Researcher: How does an antibody grip a surface where acidic side chains, costly to strip of water, lie among hydrophobic ones? The target is a DUF2969 domain-containing protein from Lactococcus, and the binder is an Fv.

Target: MSKKKDTELEIIDTADGAVIKSGKKTIAEIKEKSGNFVIVFSGKEIATVTSFEAALEEAIMAYNLSI

Starting design: VH: QVQLVQSGAEVKKPGASVKVSCKASGYNFLGYFIHWVRQAPGQGLEWMGYILISLDRKNYHQNFKDRVTMTRDTSISTAYMELSRLRSDDTAVYYCARKPTSLNKESGLDPWGQGTTVTVSS VL: DIVMSQSPSSLSASVGDRVTITCKSSQSISSPVSKVNTLAWYQQKPGKSPKLLIYWASNRASGVPDRFSGSGSGTDFTLTISSLQPEDFATYYCQQSYNGTTFGQGTKLEIK

This is the structural model for those sequences.
Amino acid sequence: MSKKKDTELEIIDTADGAVIKSGKKTIAEIKEKSGNFVIVFSGKEIATVTSFEAALEEAIMAYNLSI
Amino acid sequence: QVQLVQSGAEVKKPGASVKVSCKASGYNFLGYFIHWVRQAPGQGLEWMGYILISLDRKNYHQNFKDRVTMTRDTSISTAYMELSRLRSDDTAVYYCARKPTSLNKESGLDPWGQGTTVTVSS
Amino acid sequence: DIVMSQSPSSLSASVGDRVTITCKSSQSISSPVSKVNTLAWYQQKPGKSPKLLIYWASNRASGVPDRFSGSGSGTDFTLTISSLQPEDFATYYCQQSYNGTTFGQGTKLEIK
Repeated sequence: MSKKKDTELEIIDTADGAVIKSGKKTIAEIKEKSGNFVIVFSGKEIATVTSFEAALEEAIMAYNLSI
Repeated sequence: QVQLVQSGAEVKKPGASVKVSCKASGYNFLGYFIHWVRQAPGQGLEWMGYILISLDRKNYHQNFKDRVTMTRDTSISTAYMELSRLRSDDTAVYYCARKPTSLNKESGLDPWGQGTTVTVSS
Repeated sequence: DIVMSQSPSSLSASVGDRVTITCKSSQSISSPVSKVNTLAWYQQKPGKSPKLLIYWASNRASGVPDRFSGSGSGTDFTLTISSLQPEDFATYYCQQSYNGTTFGQGTKLEIK
């Protein structure tokens, strides 16, 4: 039976939000704009939400669905 | 084996502050949110805010943002909630609860700490 | 805040009954891309901490008996207990996590 963990993602704080990485590859960004959080996935703005928690969870779920 | 163990009951006077601790064990503390939720006697659950442990990022409910501070000490896997300028209607059981990021392919508040009774009376 | 309204506020039922509890949000709590319904259900017994039953509207948490199930989407959600047991006497709360966190006011279930 395999004991390997799922793909390891790293969440890194930035001046205007966060970056989510898989190894050296940036898979998503969260950018705070005027009290909202814009989710950038694969270089495209895919949604705007009103909380950091929602933005983070949506970005990770979008990645999980893409693979 | 995953546990959140909170500090003991507190009796405070109006105007004082209380700091409740929440010690985590059995999991990677950095990978999760800690939420704080309180429950006044005979009442429902009231969300106070969260802290994302890895980033020290907080989100406080507007009803508490001027009086609450949420912190953590990663060296001892402990989260803290401090509520200042206490008043009688702050009398409640205060809970910490863990929330995964979607990295864990789960959601929801699990587990909860055992609760800390804070009584504010003259 | 997103308001979470539970119905009924209380009910009595017999062991073996099917029980449904509803929760309605003041706006959609479905995430915009992944379409995940950011709703959870909790059980709380007197003097105890809440216990997670259901997350993402329909996913049963580990160790939760199969008689508990959740359904619904958008704004309308249901918790179902398919065959009520004596240990299910408790108060049940729904919770949204789409924008901040809001709990419903609770539903007290009495077993008769």

Modeller: Every structure and binding outcome here is computed, not measured. Numbering is sequential along each chain, not an antibody scheme. Binder residues carry VH or VL, and the rest are the target's. Each design is made from, and compared with, the best so far: the incumbent.

Researcher: Does VH S102M, in CDR-H3, reduce the hold on the target?

Modeller: No, the predicted hold is about the same. Serine rests against I60, and methionine also reaches E57 and M61, but covering more of that helix brings no clear benefit. The incumbent stays.

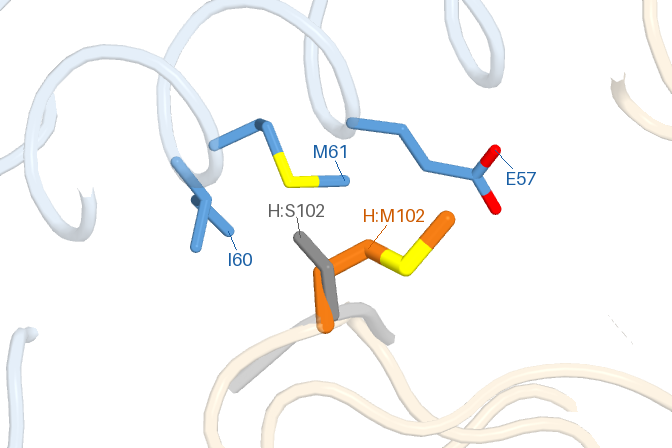
VH S102M, with the old side chain gray, the new one orange, and target E57, I60 and M61 blue. These views use one predicted model apiece and draw its polar contacts as dashes; the text counts only contacts that most of the models share.

Researcher: Suppose VH K99R and VL S34R go in together. Is that an upgrade?

Modeller: No, a large predicted downgrade, so neither is kept. In the incumbent, VH K99 in CDR-H3 forms salt bridges with E53 and E57, while VL S34 in CDR-L1 hydrogen-bonds to E58 through backbone and side chain. The new complex cannot be placed reliably, so contacts cannot show which arginine is responsible.

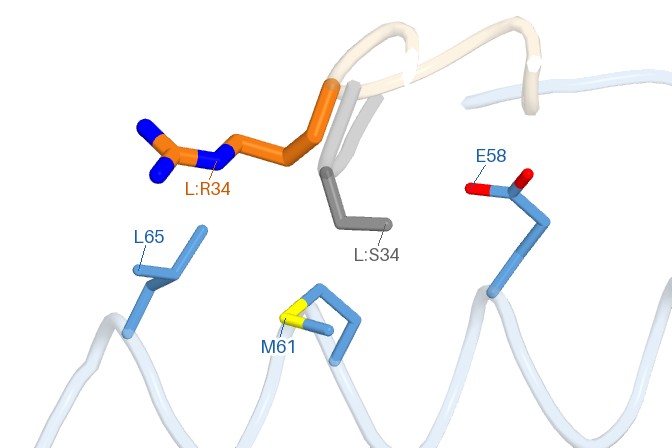
VL S34R with target E58, M61 and L65.

Researcher: Does VH S102Y bind more tightly or more loosely than the incumbent?

Modeller: Neither; it is predicted to bind about as well. Tyrosine keeps the I60 contact and adds E57, and the VL Y98 backbone gains a hydrogen bond to S51. There seems to be room for a ring but little reward, and serine stays.

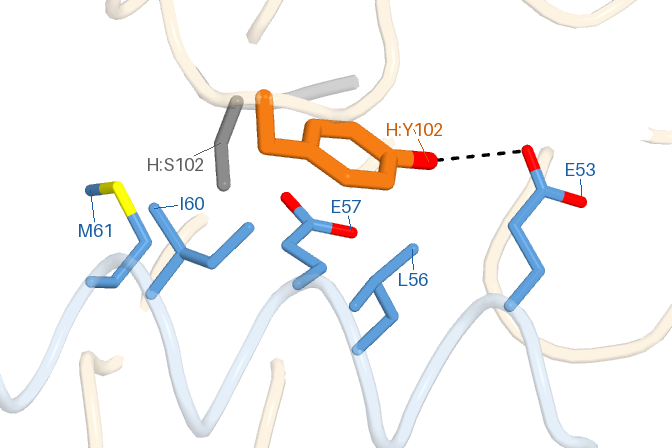
VH S102Y with target E53, L56, E57, I60 and M61.

Researcher: Does VL S34K alone retain, exceed or fall short of the incumbent's binding?

Modeller: It falls far short in the prediction and is dropped. No dependable pose emerges to compare with serine's bonds to E58. Lysine beside glutamate sounds attractive, but I infer that this spot suits a compact polar group better than a long cation.

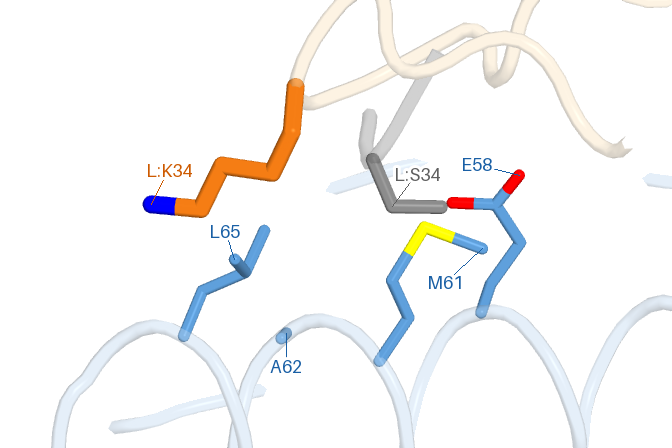
VL S34K with target E58, M61, A62 and L65.

Researcher: What happens to binding with VL V33I, next door?

Modeller: Predicted binding stays put, and so does the incumbent. Both residues touch I46 and E58 and bond to E58 through the backbone. Isoleucine also reaches A47 and I67, but the shared contacts may matter more.

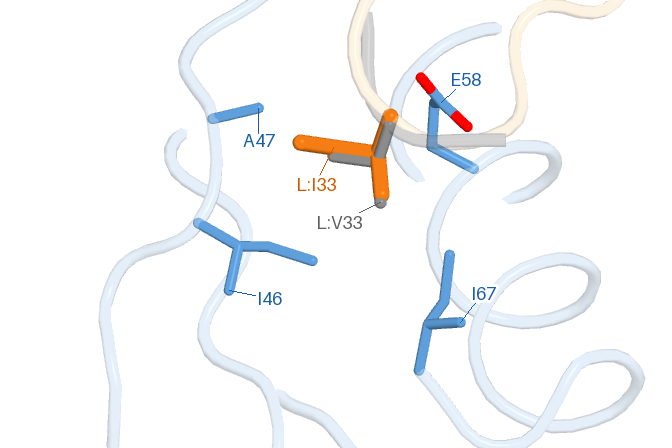
VL V33I with target I46, A47, E58 and I67.

Researcher: Consider VH Y50K with VL S31H. Do they raise, lower or preserve binding?

Modeller: They lower predicted binding, and both are dropped. In CDR-H2, lysine lies against E53 as tyrosine does. In CDR-L1, histidine keeps serine's hydrogen bond to E58 and adds contact with E57 and M61. VH N28 gains E8, but packing is lost between VH K99 and E53, and between VL P32 and V49. Neither replacement can be blamed alone.

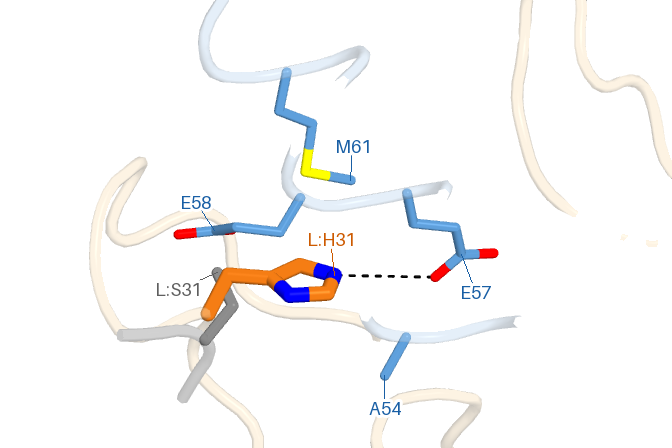
VL S31H with target A54, E57, E58 and M61.

Researcher: Do VH L55I and VL S34N together weaken the hold?

Modeller: No, the predicted hold becomes far firmer, making this the incumbent. In CDR-H2, isoleucine keeps I11 and D13 and trades F52 for I12, following the target's strand. Asparagine preserves serine's bonds to E58, adds one to its backbone and touches M61. Meanwhile E53 loses its salt bridge with VH K99 but gains hydrogen bonds from VH Y50 and VH N59. The benefit could come from either replacement or both.

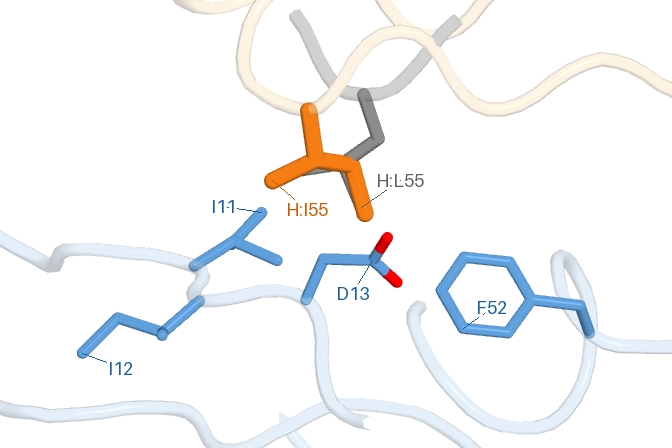
VH L55I with target I11, I12, D13 and F52.

Researcher: Would swapping in VH N104R and VL Y98L be an upgrade?

Modeller: No, a predicted downgrade, so the incumbent stands. Arginine forms a salt bridge with D6, where asparagine has no lasting partner. In CDR-L3, however, tyrosine lies against A54 and bonds through its backbone to S51, whereas leucine only grazes A54. VL P32 also loses V49. These losses may outweigh the new bridge, though the replacements are not separated.

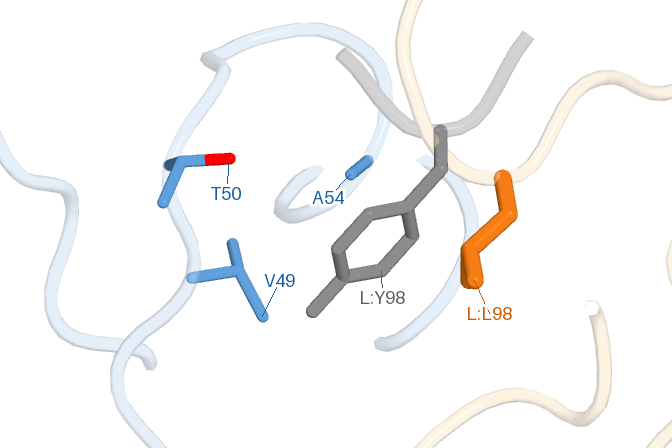
VL Y98L with target V49, T50 and A54.

Researcher: Is binding tighter or looser with VH S102L and VL S97Y?

Modeller: Neither; modelled binding is similar, and the pair is not kept. In this incumbent, VH S102 hydrogen-bonds with E57, M61 and N64, while leucine instead meets the hydrophobic L9 and I11. VL S97 only brushes E53, and tyrosine stays similarly marginal. Elsewhere VH S107 gains a bond to E57 and VH F33 loses E53, so gains and losses may cancel.

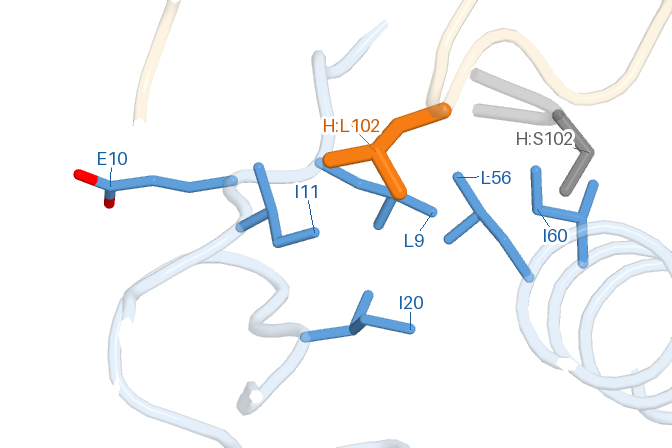
VH S102L, with the old binder laid onto the new pose, beside target L9, I11, L56 and I60.

Researcher: Does VH R57N, in CDR-H2, match, exceed or fall short of the incumbent?

Modeller: It falls short in predicted binding, so arginine stays. Both side chains touch F52, but the hydrogen bonds around E53 rearrange: VH N59 lets go, VH Y50 shifts to its backbone, and VH H35 joins in. VL Y98 also loses S51. Arginine's length or charge may help seat the antibody on this acidic surface.

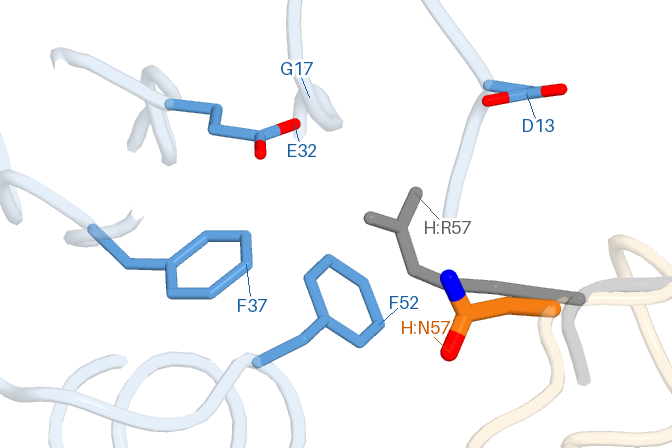
VH R57N with target D13, G17, E32, F37 and F52.

Researcher: What happens if I introduce VH I55K and VH R57M?

Modeller: Predicted binding decreases sharply, and the incumbent remains. Isoleucine lies along I11, I12 and D13, and arginine against F52, but their replacements yield no trustworthy pose. Putting a charge against hydrophobic strand residues while removing one nearby is a plausible cause, though only an inference.

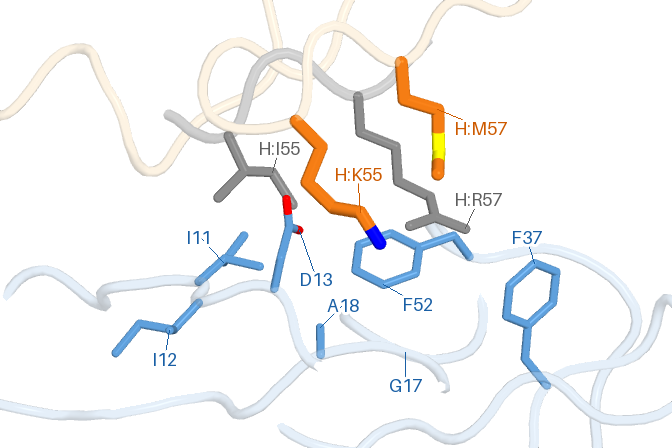
VH I55K and VH R57M with target I11, I12, D13 and F52.

Researcher: Consider VL S31L. Does it raise, lower or preserve binding?

Modeller: It raises predicted binding and becomes the incumbent. Leucine gives up serine's hydrogen bond to E58 but lies across A54, E57 and E58, while VH T101 gains I11 and L56. Glutamate has a nonpolar stem beneath its charge, and covering those stems may repay the lost bond.

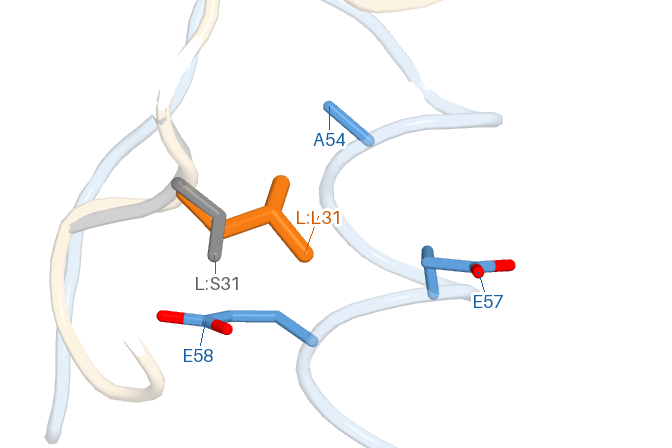
VL S31L with target A54, E57 and E58.

Researcher: Does VH S102P loosen the hold?

Modeller: No, the computed hold is essentially unaffected, and serine stays. Serine has no persistent contact in this incumbent, whereas proline meets L56, E57 and I60. VH T101 loses L56, however, so the loop may simply be redistributing its contacts.

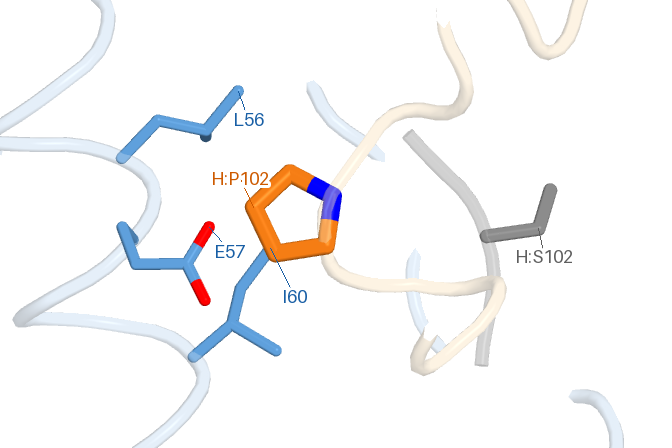
VH S102P, with the old binder laid onto the new pose, beside target L56, E57 and I60.

Researcher: Suppose VH K105P comes in with VL N34S. Is that an upgrade?

Modeller: Yes, a predicted upgrade, and the new incumbent. The restored serine keeps asparagine's bonds to E58 and its contact with M61. Lysine has no stable partner here and proline only skims D6, but nearby VH S102 now bonds to D6, and the VH L103 backbone to T7 and N64. Proline may favor a useful CDR-H3 shape, although its effect is not isolated.

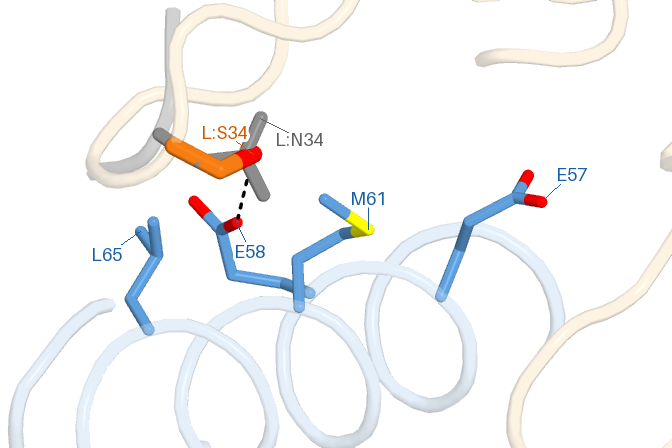
VL N34S with target E57, E58, M61 and L65.

Researcher: Do VH S102T and VL V36I make binding tighter or looser?

Modeller: Neither; expected binding is about equal, so the incumbent stays. Threonine keeps serine's hydrogen bond to D6 and adds packing against D6 and E8. Isoleucine, in CDR-L1, touches M61 just as valine does. Both replacements conserve the existing chemistry.

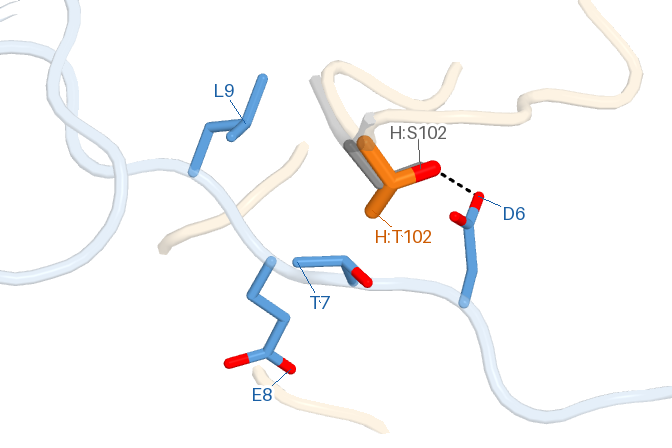
VH S102T with target D6, T7, E8 and L9.

Researcher: Which design is best overall?

Modeller: The one carrying VH L55I, VH K105P and VL S31L. It is predicted to bind far better than the start, with a confidently modelled interface.

Its sequence: VH: QVQLVQSGAEVKKPGASVKVSCKASGYNFLGYFIHWVRQAPGQGLEWMGYILISIDRKNYHQNFKDRVTMTRDTSISTAYMELSRLRSDDTAVYYCARKPTSLNPESGLDPWGQGTTVTVSS VL: DIVMSQSPSSLSASVGDRVTITCKSSQSISLPVSKVNTLAWYQQKPGKSPKLLIYWASNRASGVPDRFSGSGSGTDFTLTISSLQPEDFATYYCQQSYNGTTFGQGTKLEIK

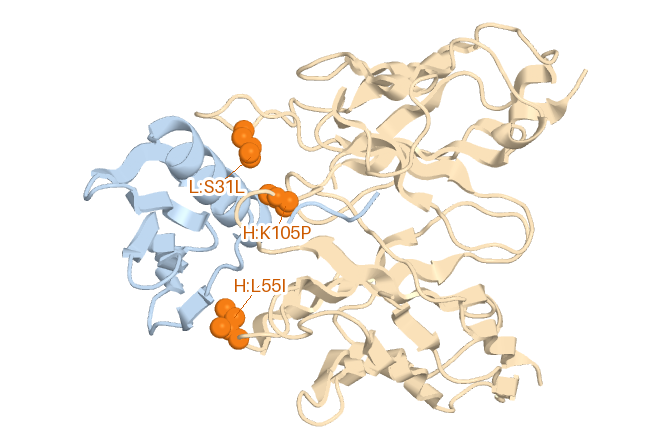
The whole final complex, with the target pale blue, the binder pale orange and side chains that differ from the start as orange spheres.

Researcher: What does this target want from a binder?

Modeller: The predictions favor aliphatic packing alongside neutral hydrogen-bond donors. VH I55 follows the strand from I11 to D13, VL L31 covers the helix around A54, and VL V36 and VL W56 meet M61. VH Y50 and VH N59 bond to E53, while E58 takes the CDR-L1 backbone and a compact serine or asparagine at VL 34. They also favor keeping VH R57, against F52 and bridging to E32, and VL Y98 near S51, with a proline-containing CDR-H3 reaching D6 and T7.

VH 102 tolerates varied side chains without clear gain. The predictions argue against long cations at VL 34 and, less certainly because those replacements come paired, lysine at VH 50 or VH 55. Even on this acidic surface, fit appears to matter more than added positive charge.